# Reading a Nanobody Interface on a Ribbon-Helix-Helix Protein

## The starting design and how it sits

The target is a ribbon-helix-helix protein of the copG family from Xenorhabdus, and the binder is a nanobody of 115 residues. Ribbon-helix-helix proteins are typically small DNA-binding regulators. The structures and binding changes described here are a computational model's predictions; none of them has been measured.

Target sequence: MTQDKHVRRSRLPRGMASKNPVMMRLSDDEYEELNVIAIRESRSMSSMARIIYLNAVKIALDGHVRCSNLPRRDRSKNKLVAMRLSNVELAELYLIAEREDRPISNMARILYLSSVENFR

Starting binder sequence: QVQLQESGGGLVQPGGSLRLSCAASGSISSFYTVGWYRQPPGKQREWVATINRKGETAYADSVKGRFAISRDNAKNTVYLQMNDLKPEDTAVYYCNARSSTRESWGQGTQVTVSS

This is the structural model for those sequences.
Amino acid sequence: MTQDKHVRRSRLPRGMASKNPVMMRLSDDEYEELNVIAIRESRSMSSMARIIYLNAVKIALDGHVRCSNLPRRDRSKNKLVAMRLSNVELAELYLIAEREDRPISNMARILYLSSVENFR
Amino acid sequence: QVQLQESGGGLVQPGGSLRLSCAASGSISSFYTVGWYRQPPGKQREWVATINRKGETAYADSVKGRFAISRDNAKNTVYLQMNDLKPEDTAVYYCNARSSTRESWGQGTQVTVSS
Repeated sequence: MTQDKHVRRSRLPRGMASKNPVMMRLSDDEYEELNVIAIRESRSMSSMARIIYLNAVKIALDGHVRCSNLPRRDRSKNKLVAMRLSNVELAELYLIAEREDRPISNMARILYLSSVENFR
Repeated sequence: QVQLQESGGGLVQPGGSLRLSCAASGSISSFYTVGWYRQPPGKQREWVATINRKGETAYADSVKGRFAISRDNAKNTVYLQMNDLKPEDTAVYYCNARSSTRESWGQGTQVTVSS
């Protein structure tokens, strides 16, 4: 059946797909929420995380990141999720991270969290 | 559909400079980002530099301080100024423009750094 209106992750140039793992740490609750969404959308957690993350990137490229007040410290942030980003997607993350003066993994988590409610 | 055409590549000695151009067939201001990527011989394509509509830039560590990306909206062109070139910079250089609905790649221009 037809998939829901999630952000379509596009085809990479044939034969030149470059996979760049970007790791982010989620709390137990955040991780379980991602798992629920991923199951609903019939996707792996990594694929679903990337879709949610990319939805936020579009907004962030045109302006400031709106999730600057998200909890920075969570003692239960011990669940790792990897997203595989193309070279172009990784470049966009570096641009946003440089602008926001943040490490790339921290920036990735902030972007992901800013968009996850749109997928609930 | 916007088409991109790279130019300015060539053969240069180590320590030399080149300026690459990426000319667009339409307005480059409609894209979130325009970037340069390169594919060294026998290797995968890798990111080099990116510029957004506000003129903010980011660079791969390997080129930071030596390369500078800039844009000229009047000419619908993005430039990559490459200074202090090294043999490791030898690659085909590609331009990419990306928005929420579109992505365009150029055909590439060869840069060879050899003594």

Binder residues are numbered sequentially along the chain, not by an antibody scheme.

The modelled binder lies mainly across target helices. In CDR1, Y32 packs on target residues K58, L61 and D62. In CDR2, N52 and A58 rest on L95, R53 forms a salt bridge with D62, and E56 lies against R99. In CDR3, R98 pairs with E92 and also touches V88, while S100 meets K58. The framework contributes too: Y37 packs on N87, V88 and A91, W47 on A91 and Y94, and W105 on V88, while R45 hydrogen-bonds to N87 through its backbone. The target surface is therefore mixed, with oily patches around L95 and A91 bordered by the acids D62, E89 and E92 and the bases K58 and R99.

Each mutant below is compared with the baseline, the best design so far. At first, that is the starting design.

## CDR2 and CDR3 against the charged helices

The first mutant carries two CDR2 substitutions, N52→D and T57→S. Together they are predicted to be helpful, and the mutant becomes the baseline. N52 packs on L95; D52 keeps that contact and adds a salt bridge with R99. Position 57 grazes L95 and E98 in both designs. A negative side chain beside R99 is a plausible source of the gain.

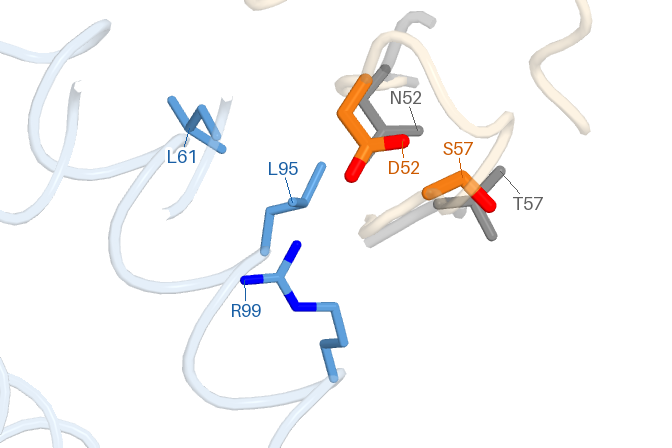
Close-up of N52→D and T57→S near target residues L61, L95 and R99, with the old side chains gray, the new ones orange and the target blue. Only one of the repeated predictions is pictured each time, with dashes for its possible hydrogen bonds; the text goes by what most predictions agree on, which may be fewer bonds.

Next come R53→P in CDR2 and R98→S in CDR3, a pair predicted to be strongly harmful, so the baseline stands. In the baseline, R53 pairs with D62, and R98 with E89 and E92. The model finds no reliable placement for the mutant, so its new contacts cannot be read. Losing the positive charge opposite D62 is one likely cause.

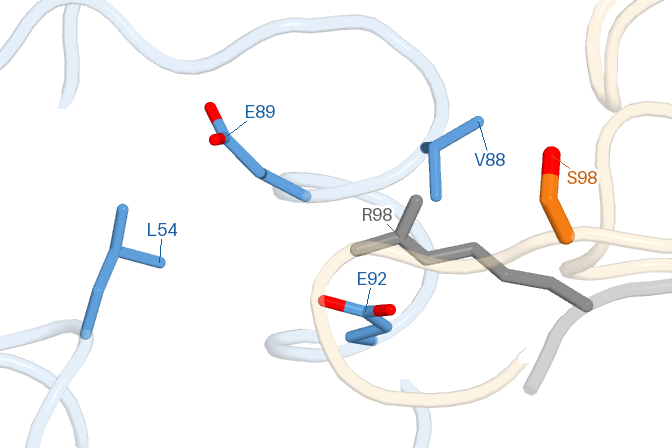
Close-up of R98→S near target residues L54, V88, E89 and E92.

A58→P is now combined with R98→K. This mutant too is predicted to be strongly harmful and is not carried forward. A58 packs on L95, and R98 bridges to E89 and E92. Because lysine keeps the positive charge, the stiff proline in CDR2 is the likelier problem, though the uncertain pose leaves this open.

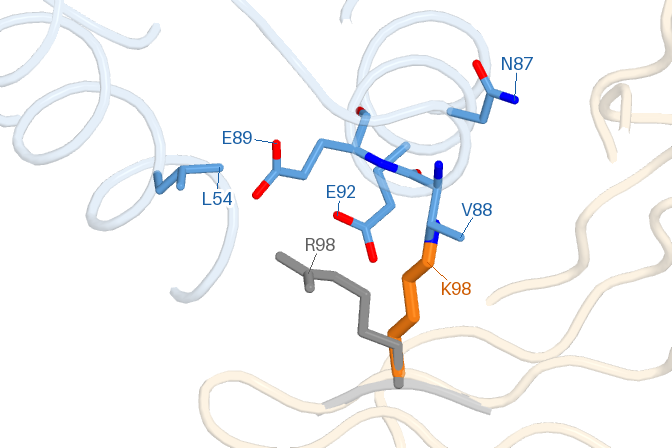
Close-up of R98→K, laid onto the earlier design's pose, near target residues L54, N87, V88, E89 and E92.

The following mutant pairs D52→I with R98→N. The prediction is again strongly harmful, and the baseline is unchanged. D52 had packed on L95 and paired with R99, while R98 had paired with two acids. No dependable pose emerges. Isoleucine offers R99 an oily neighbor in place of an acidic one, which may contribute, but the pair cannot be separated.

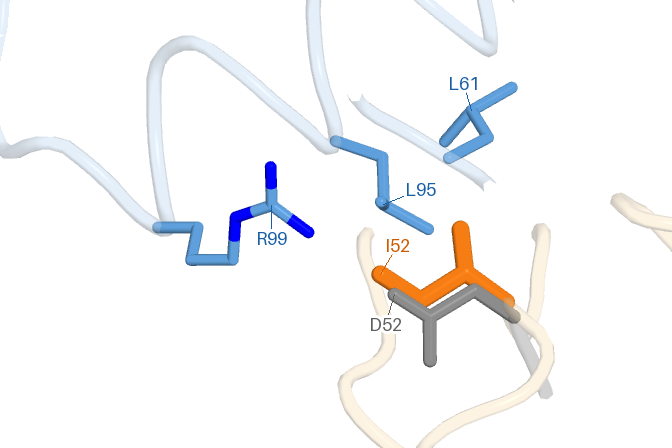
Close-up of D52→I, laid onto the earlier design's pose, near target residues L61, L95 and R99.

D52→V and R53→S alter adjacent CDR2 residues, and are predicted to be strongly harmful together; the baseline remains. V52 still packs on L95 but has no charge to offer R99. S53 makes no lasting contact where R53 had bridged to D62. The packing that survives evidently does not make up for the change, perhaps because two charged partners have gone at once.

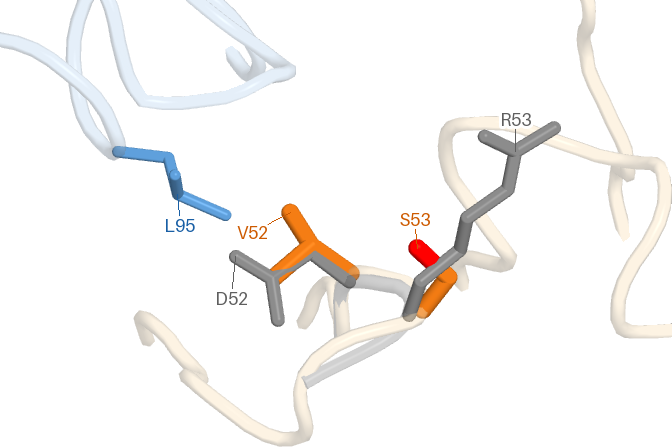
Close-up of D52→V and R53→S, with the old binder laid onto the new pose, near target residue L95.

## The CDR2 rim and CDR1

S57→W and A58→F bring two large aromatics into CDR2. The mutant is predicted to be harmful, so the baseline stays. F58 reaches Y94, L95 and E98, where A58 touched only L95, and T33 now packs on E92. W57, however, makes only slight contact with L95, and W47 loses Y94. More contact is not a better fit here, possibly because the added bulk crowds its neighbors.

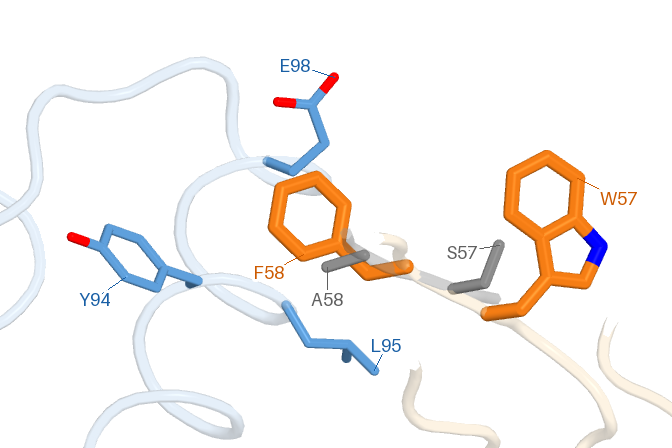
Close-up of S57→W and A58→F near target residues Y94, L95 and E98.

In CDR1, Y32→W is joined by K54→H in CDR2. The prediction is strongly harmful, and neither substitution is kept. Y32 packs on K58 and L61, while K54 only brushes G63. With no trustworthy pose, the contacts do not explain the loss; tryptophan's greater size is one possible reason.

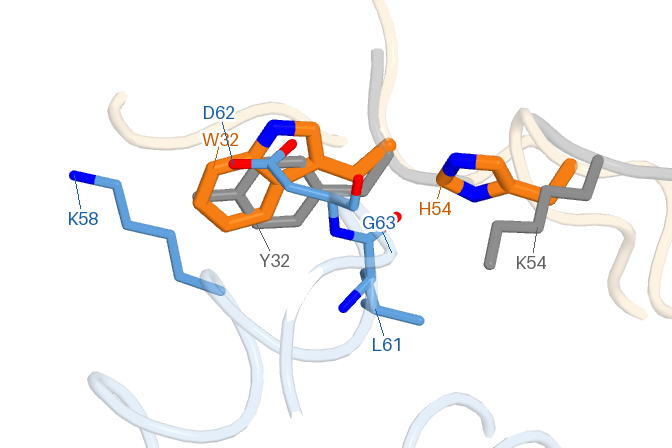
Close-up of Y32→W and K54→H, laid onto the earlier design's pose, near target residues K58, L61, D62 and G63.

T33→V comes with S57→T, which restores the starting residue at 57. This mutant is predicted to be harmful and leaves the baseline in place. T33 packs on L61 and hydrogen-bonds to E92; V33 packs on both but cannot make that bond through its side chain. R98 also loses its bridge to E89. An oily side chain against acidic E92 is a plausible weakness, while position 57 barely changes its contacts.

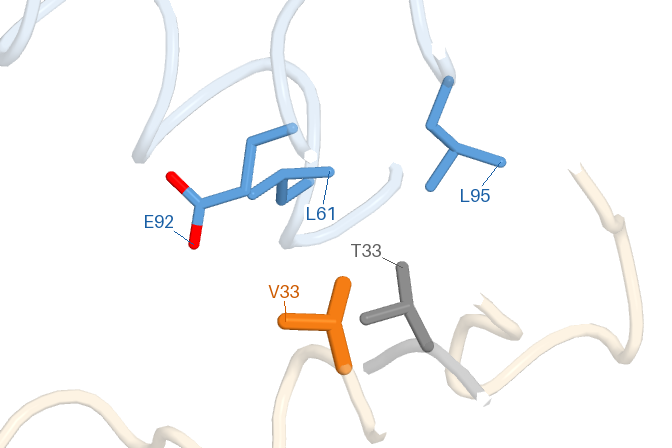
Close-up of T33→V near target residues L61, E92 and L95.

T50→Y and Y59→F, both in CDR2, are predicted to be strongly harmful as a pair, and the baseline holds. T50 lightly touches A91 and L95, and Y59 does the same with E98. The mutant's pose is too uncertain to interpret. Tyrosine is much larger than threonine, so crowding at position 50 is a reasonable suspicion.

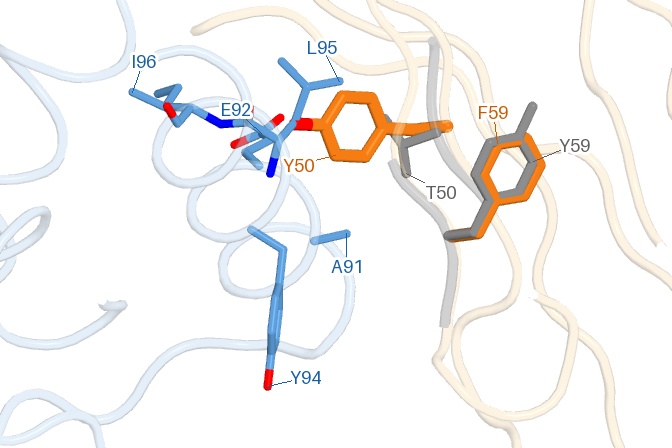
Close-up of T50→Y and Y59→F, laid onto the earlier design's pose, near target residues A91, E92, Y94, L95 and I96.

## Around D62 and the CDR2 turn

D52→S appears with K54→R. The pair is predicted to be harmless, with binding about level, and the baseline is retained. S52 still packs on L95 but gives up the salt bridge with R99. R54 brings a like charge close to R99, and T33 loses its hydrogen bond to E92. These apparent losses carry little predicted cost, perhaps because serine remains small and polar beside R99.

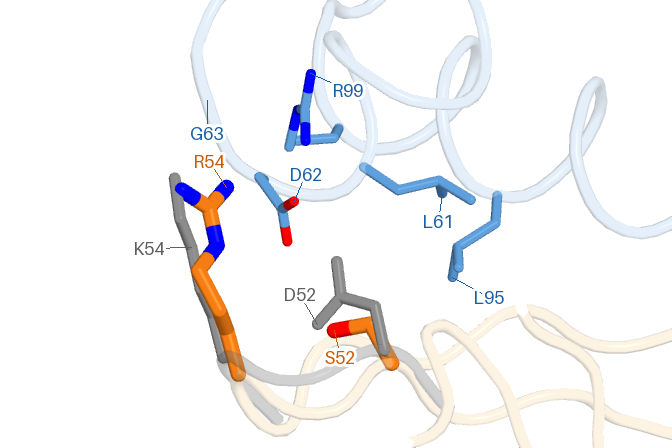
Close-up of D52→S and K54→R near target residues L61, D62, G63, L95 and R99.

R53→S returns, this time with E103→F in CDR3, and the mutant is predicted to be strongly harmful. The baseline does not change. R53 supplies the bridge to D62, whereas E103 only skims V88. The model commits to no clear pose, but the missing charge opposite D62 may again matter; phenylalanine's share is unknown.

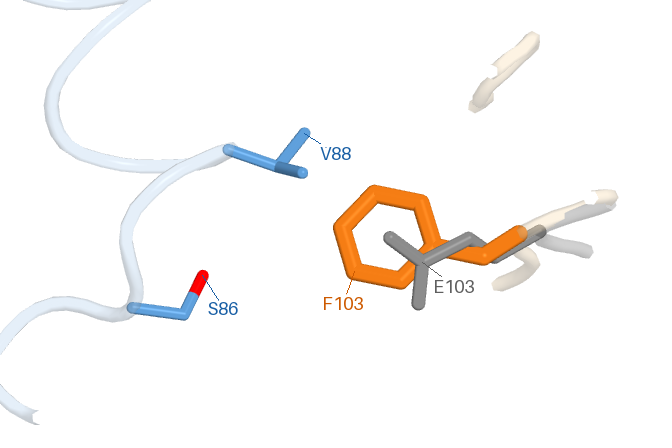
Close-up of E103→F, laid onto the earlier design's pose, near target residues S86 and V88.

T50→M and A58→M place two longer side chains in CDR2. They are predicted to be strongly harmful together, and are dropped. T50 sits lightly by A91 and L95, and A58 packs on L95. No reliable new contacts can be described. Excess length in a close-packed region is a possible cause, at either position or both.

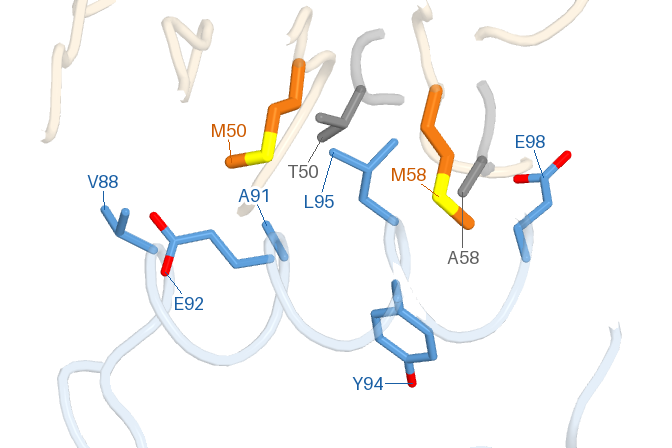
Close-up of T50→M and A58→M near target residues V88, A91, E92, Y94, L95 and E98.

## CDR2 beside R99

E56→L now accompanies R98→S. The mutant is predicted to be helpful and becomes the new baseline. E56 hardly meets L95, but L56 packs on E98 and R99. S98 gives up the bridges to E89 and E92, keeping slight contact with V88 and E92. T50 now packs on A91 and A58 on Y94, while Y32 loses K58 and T33 loses both L61 and E92. Improved CDR2 packing may outweigh the lost charge pairs. R98→S also looks tolerable in this setting, which shifts suspicion in its earlier pairing toward R53→P.

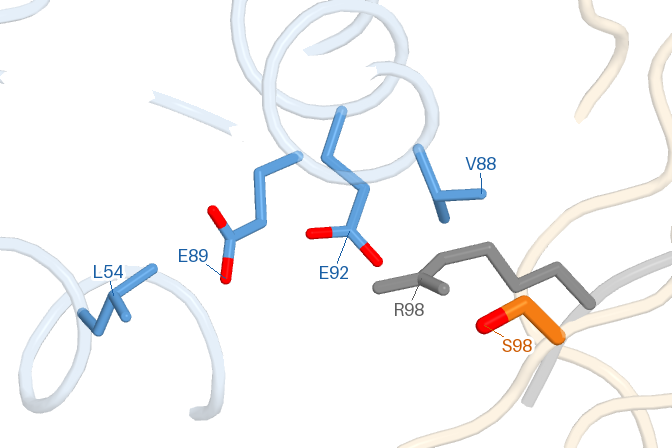
Close-up of R98→S near target residues L54, V88, E89 and E92.

D52→L and S57→G are next, and they are predicted to be strongly harmful, so the new baseline stands. D52 packs on L95 in this baseline, with S57 at the edge of L95 and E98. The pose cannot be trusted. Swapping a polar side chain for an oily one at position 52 may hurt, but glycine's flexibility could also contribute.

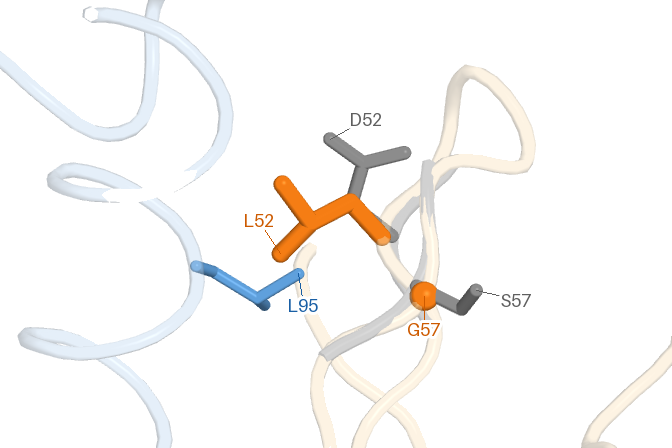
Close-up of D52→L and S57→G, laid onto the earlier design's pose, near target residue L95.

T50→I and L56→Y are predicted to be helpful together, and this mutant becomes the baseline. I50 packs on A91, E92 and L95, adding E92 to the contacts of T50. Y56 keeps R99 but loses E98. Y37 regains A91, and D52 regains its bridge to R99. Isoleucine's larger nonpolar surface plausibly suits A91 and L95.

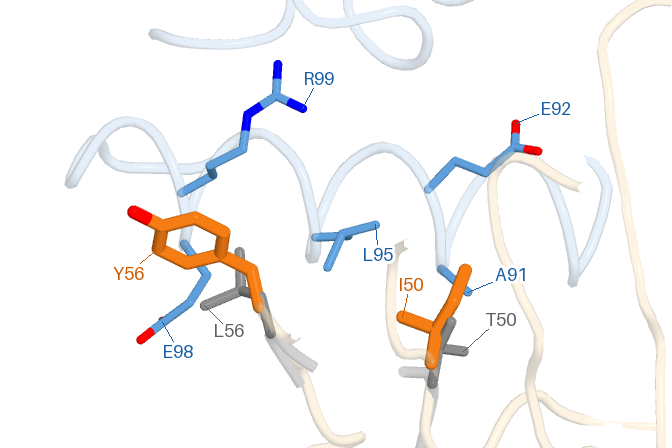
Close-up of T50→I and L56→Y near target residues A91, E92, L95, E98 and R99.

Y56→L reverses one of those changes and is paired with E103→D. The result is predicted to be harmless, about equal to the baseline, which is kept. L56 packs on L95 and R99, where Y56 packs on R99 alone. D103 loses a faint contact with V88, and D52 again loses its bridge to R99. Both leucine and tyrosine can offer nonpolar surface at position 56, which may be why the exchange costs little.

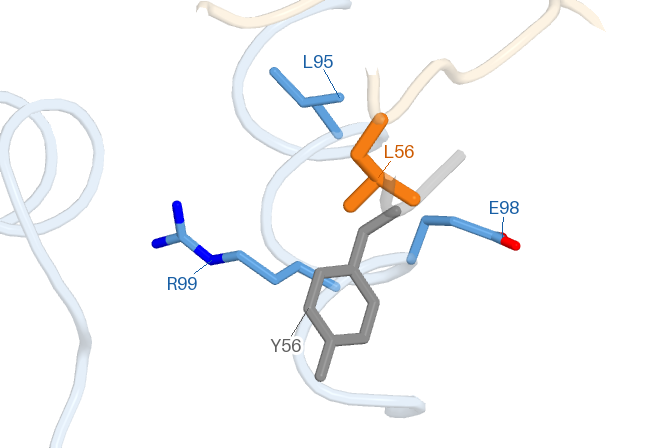
Close-up of Y56→L near target residues L95, E98 and R99.

## The V88 side and CDR1

I50→V is combined with N96→Y in CDR3. The mutant is predicted to be harmful and is set aside. V50 keeps A91 and L95 but loses E92, and Y37 loses A91. Y96 packs on V88, which N96 had only grazed. Valine is slightly smaller than isoleucine and may fill the site less well, though the tyrosine could also be at fault.

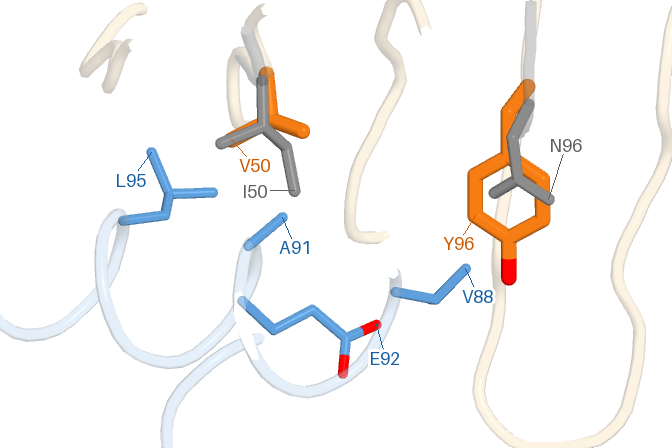
Close-up of I50→V and N96→Y near target residues V88, A91, E92 and L95.

N96→T and S98→G both fall in CDR3, and are predicted to be strongly harmful together; the baseline remains. Both positions keep their light contacts, so these do not explain the result. The whole pose shifts, however. T33 gains packing and a hydrogen bond with E92, and the Y37 side chain hydrogen-bonds to the backbone of N87. Meanwhile Y32 loses D62, W47 loses L90, and R45 loses its backbone bond to N87. Glycine's added flexibility may play a part.

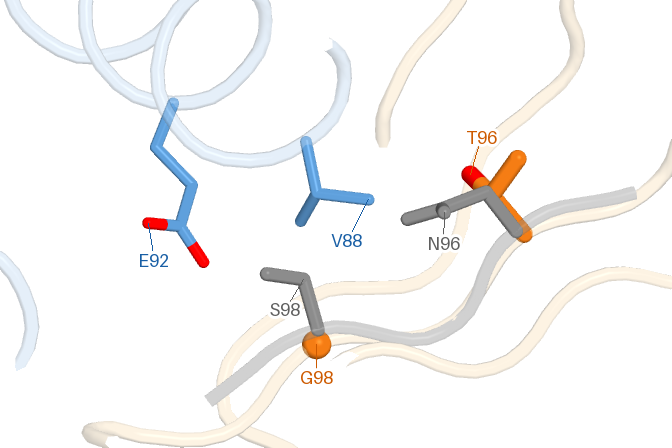
Close-up of N96→T and S98→G, with the old binder laid onto the new pose, near target residues V88 and E92.

Y32→D and T33→D place two acids side by side in CDR1. The pair is predicted to be strongly harmful, and the baseline stands. D32 still packs on L61 but lies near D62, while D33 sits against E92. W47 loses L90, and D52 loses its bridge to R99. Repulsion between like charges is the simplest inference.

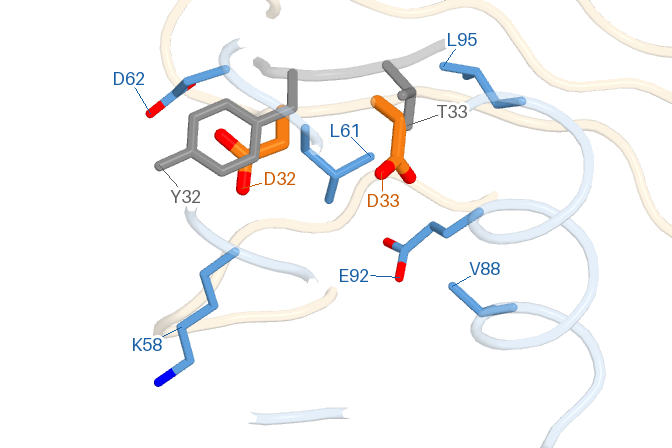
Close-up of Y32→D and T33→D near target residues K58, L61, D62, V88, E92 and L95.

The best design is therefore the mutant that introduced I50 and Y56. It differs from the starting design by T50→I, N52→D, E56→Y, T57→S and R98→S, and its predicted binding is far better.

Final binder sequence: QVQLQESGGGLVQPGGSLRLSCAASGSISSFYTVGWYRQPPGKQREWVAIIDRKGYSAYADSVKGRFAISRDNAKNTVYLQMNDLKPEDTAVYYCNASSSTRESWGQGTQVTVSS

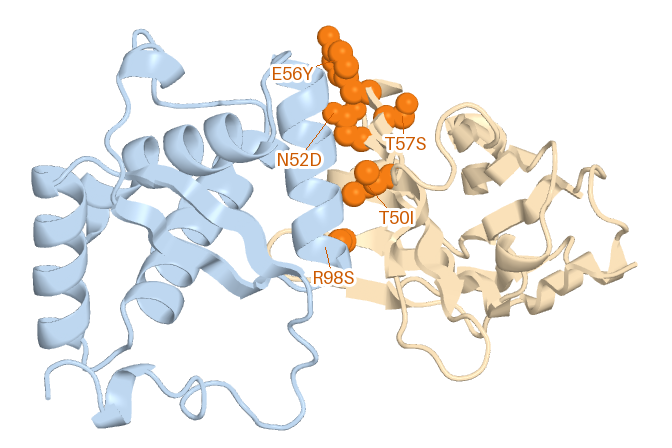
The whole final complex, with the target pale blue, the binder pale orange and the side chains that differ from the start shown as orange spheres.

## What this target wants from a binder

The predictions favor a CDR2 that matches oily surface with oily side chains and charge with opposite charge. At position 50, facing A91 and L95, isoleucine is the best choice seen; valine, methionine and tyrosine all occur in harmful pairs. Position 52, between L95 and R99, favors a small polar or acidic residue. Aspartate can bridge to R99, but serine is tolerated, whereas isoleucine, valine and leucine each appear in strongly harmful mutants.

Arginine at 53 is worth keeping opposite D62, since every mutant without it is predicted to be strongly harmful, though always with a second substitution. Position 56 accepts leucine or tyrosine against R99. Position 58 is best left as alanine, as proline, phenylalanine and methionine all come in harmful pairs.

In CDR1, Y32 and T33 suit a surface that includes L61, D62 and E92; the predictions caution against acids there, and offer no support for tryptophan at 32 or valine at 33. In CDR3, R98 can give way to serine despite its salt bridges, but glycine at 98 and changes at N96 accompany losses. The framework contacts of Y37, R45, W47 and W105 persist in the best design, but were never substituted, so their individual importance remains untested.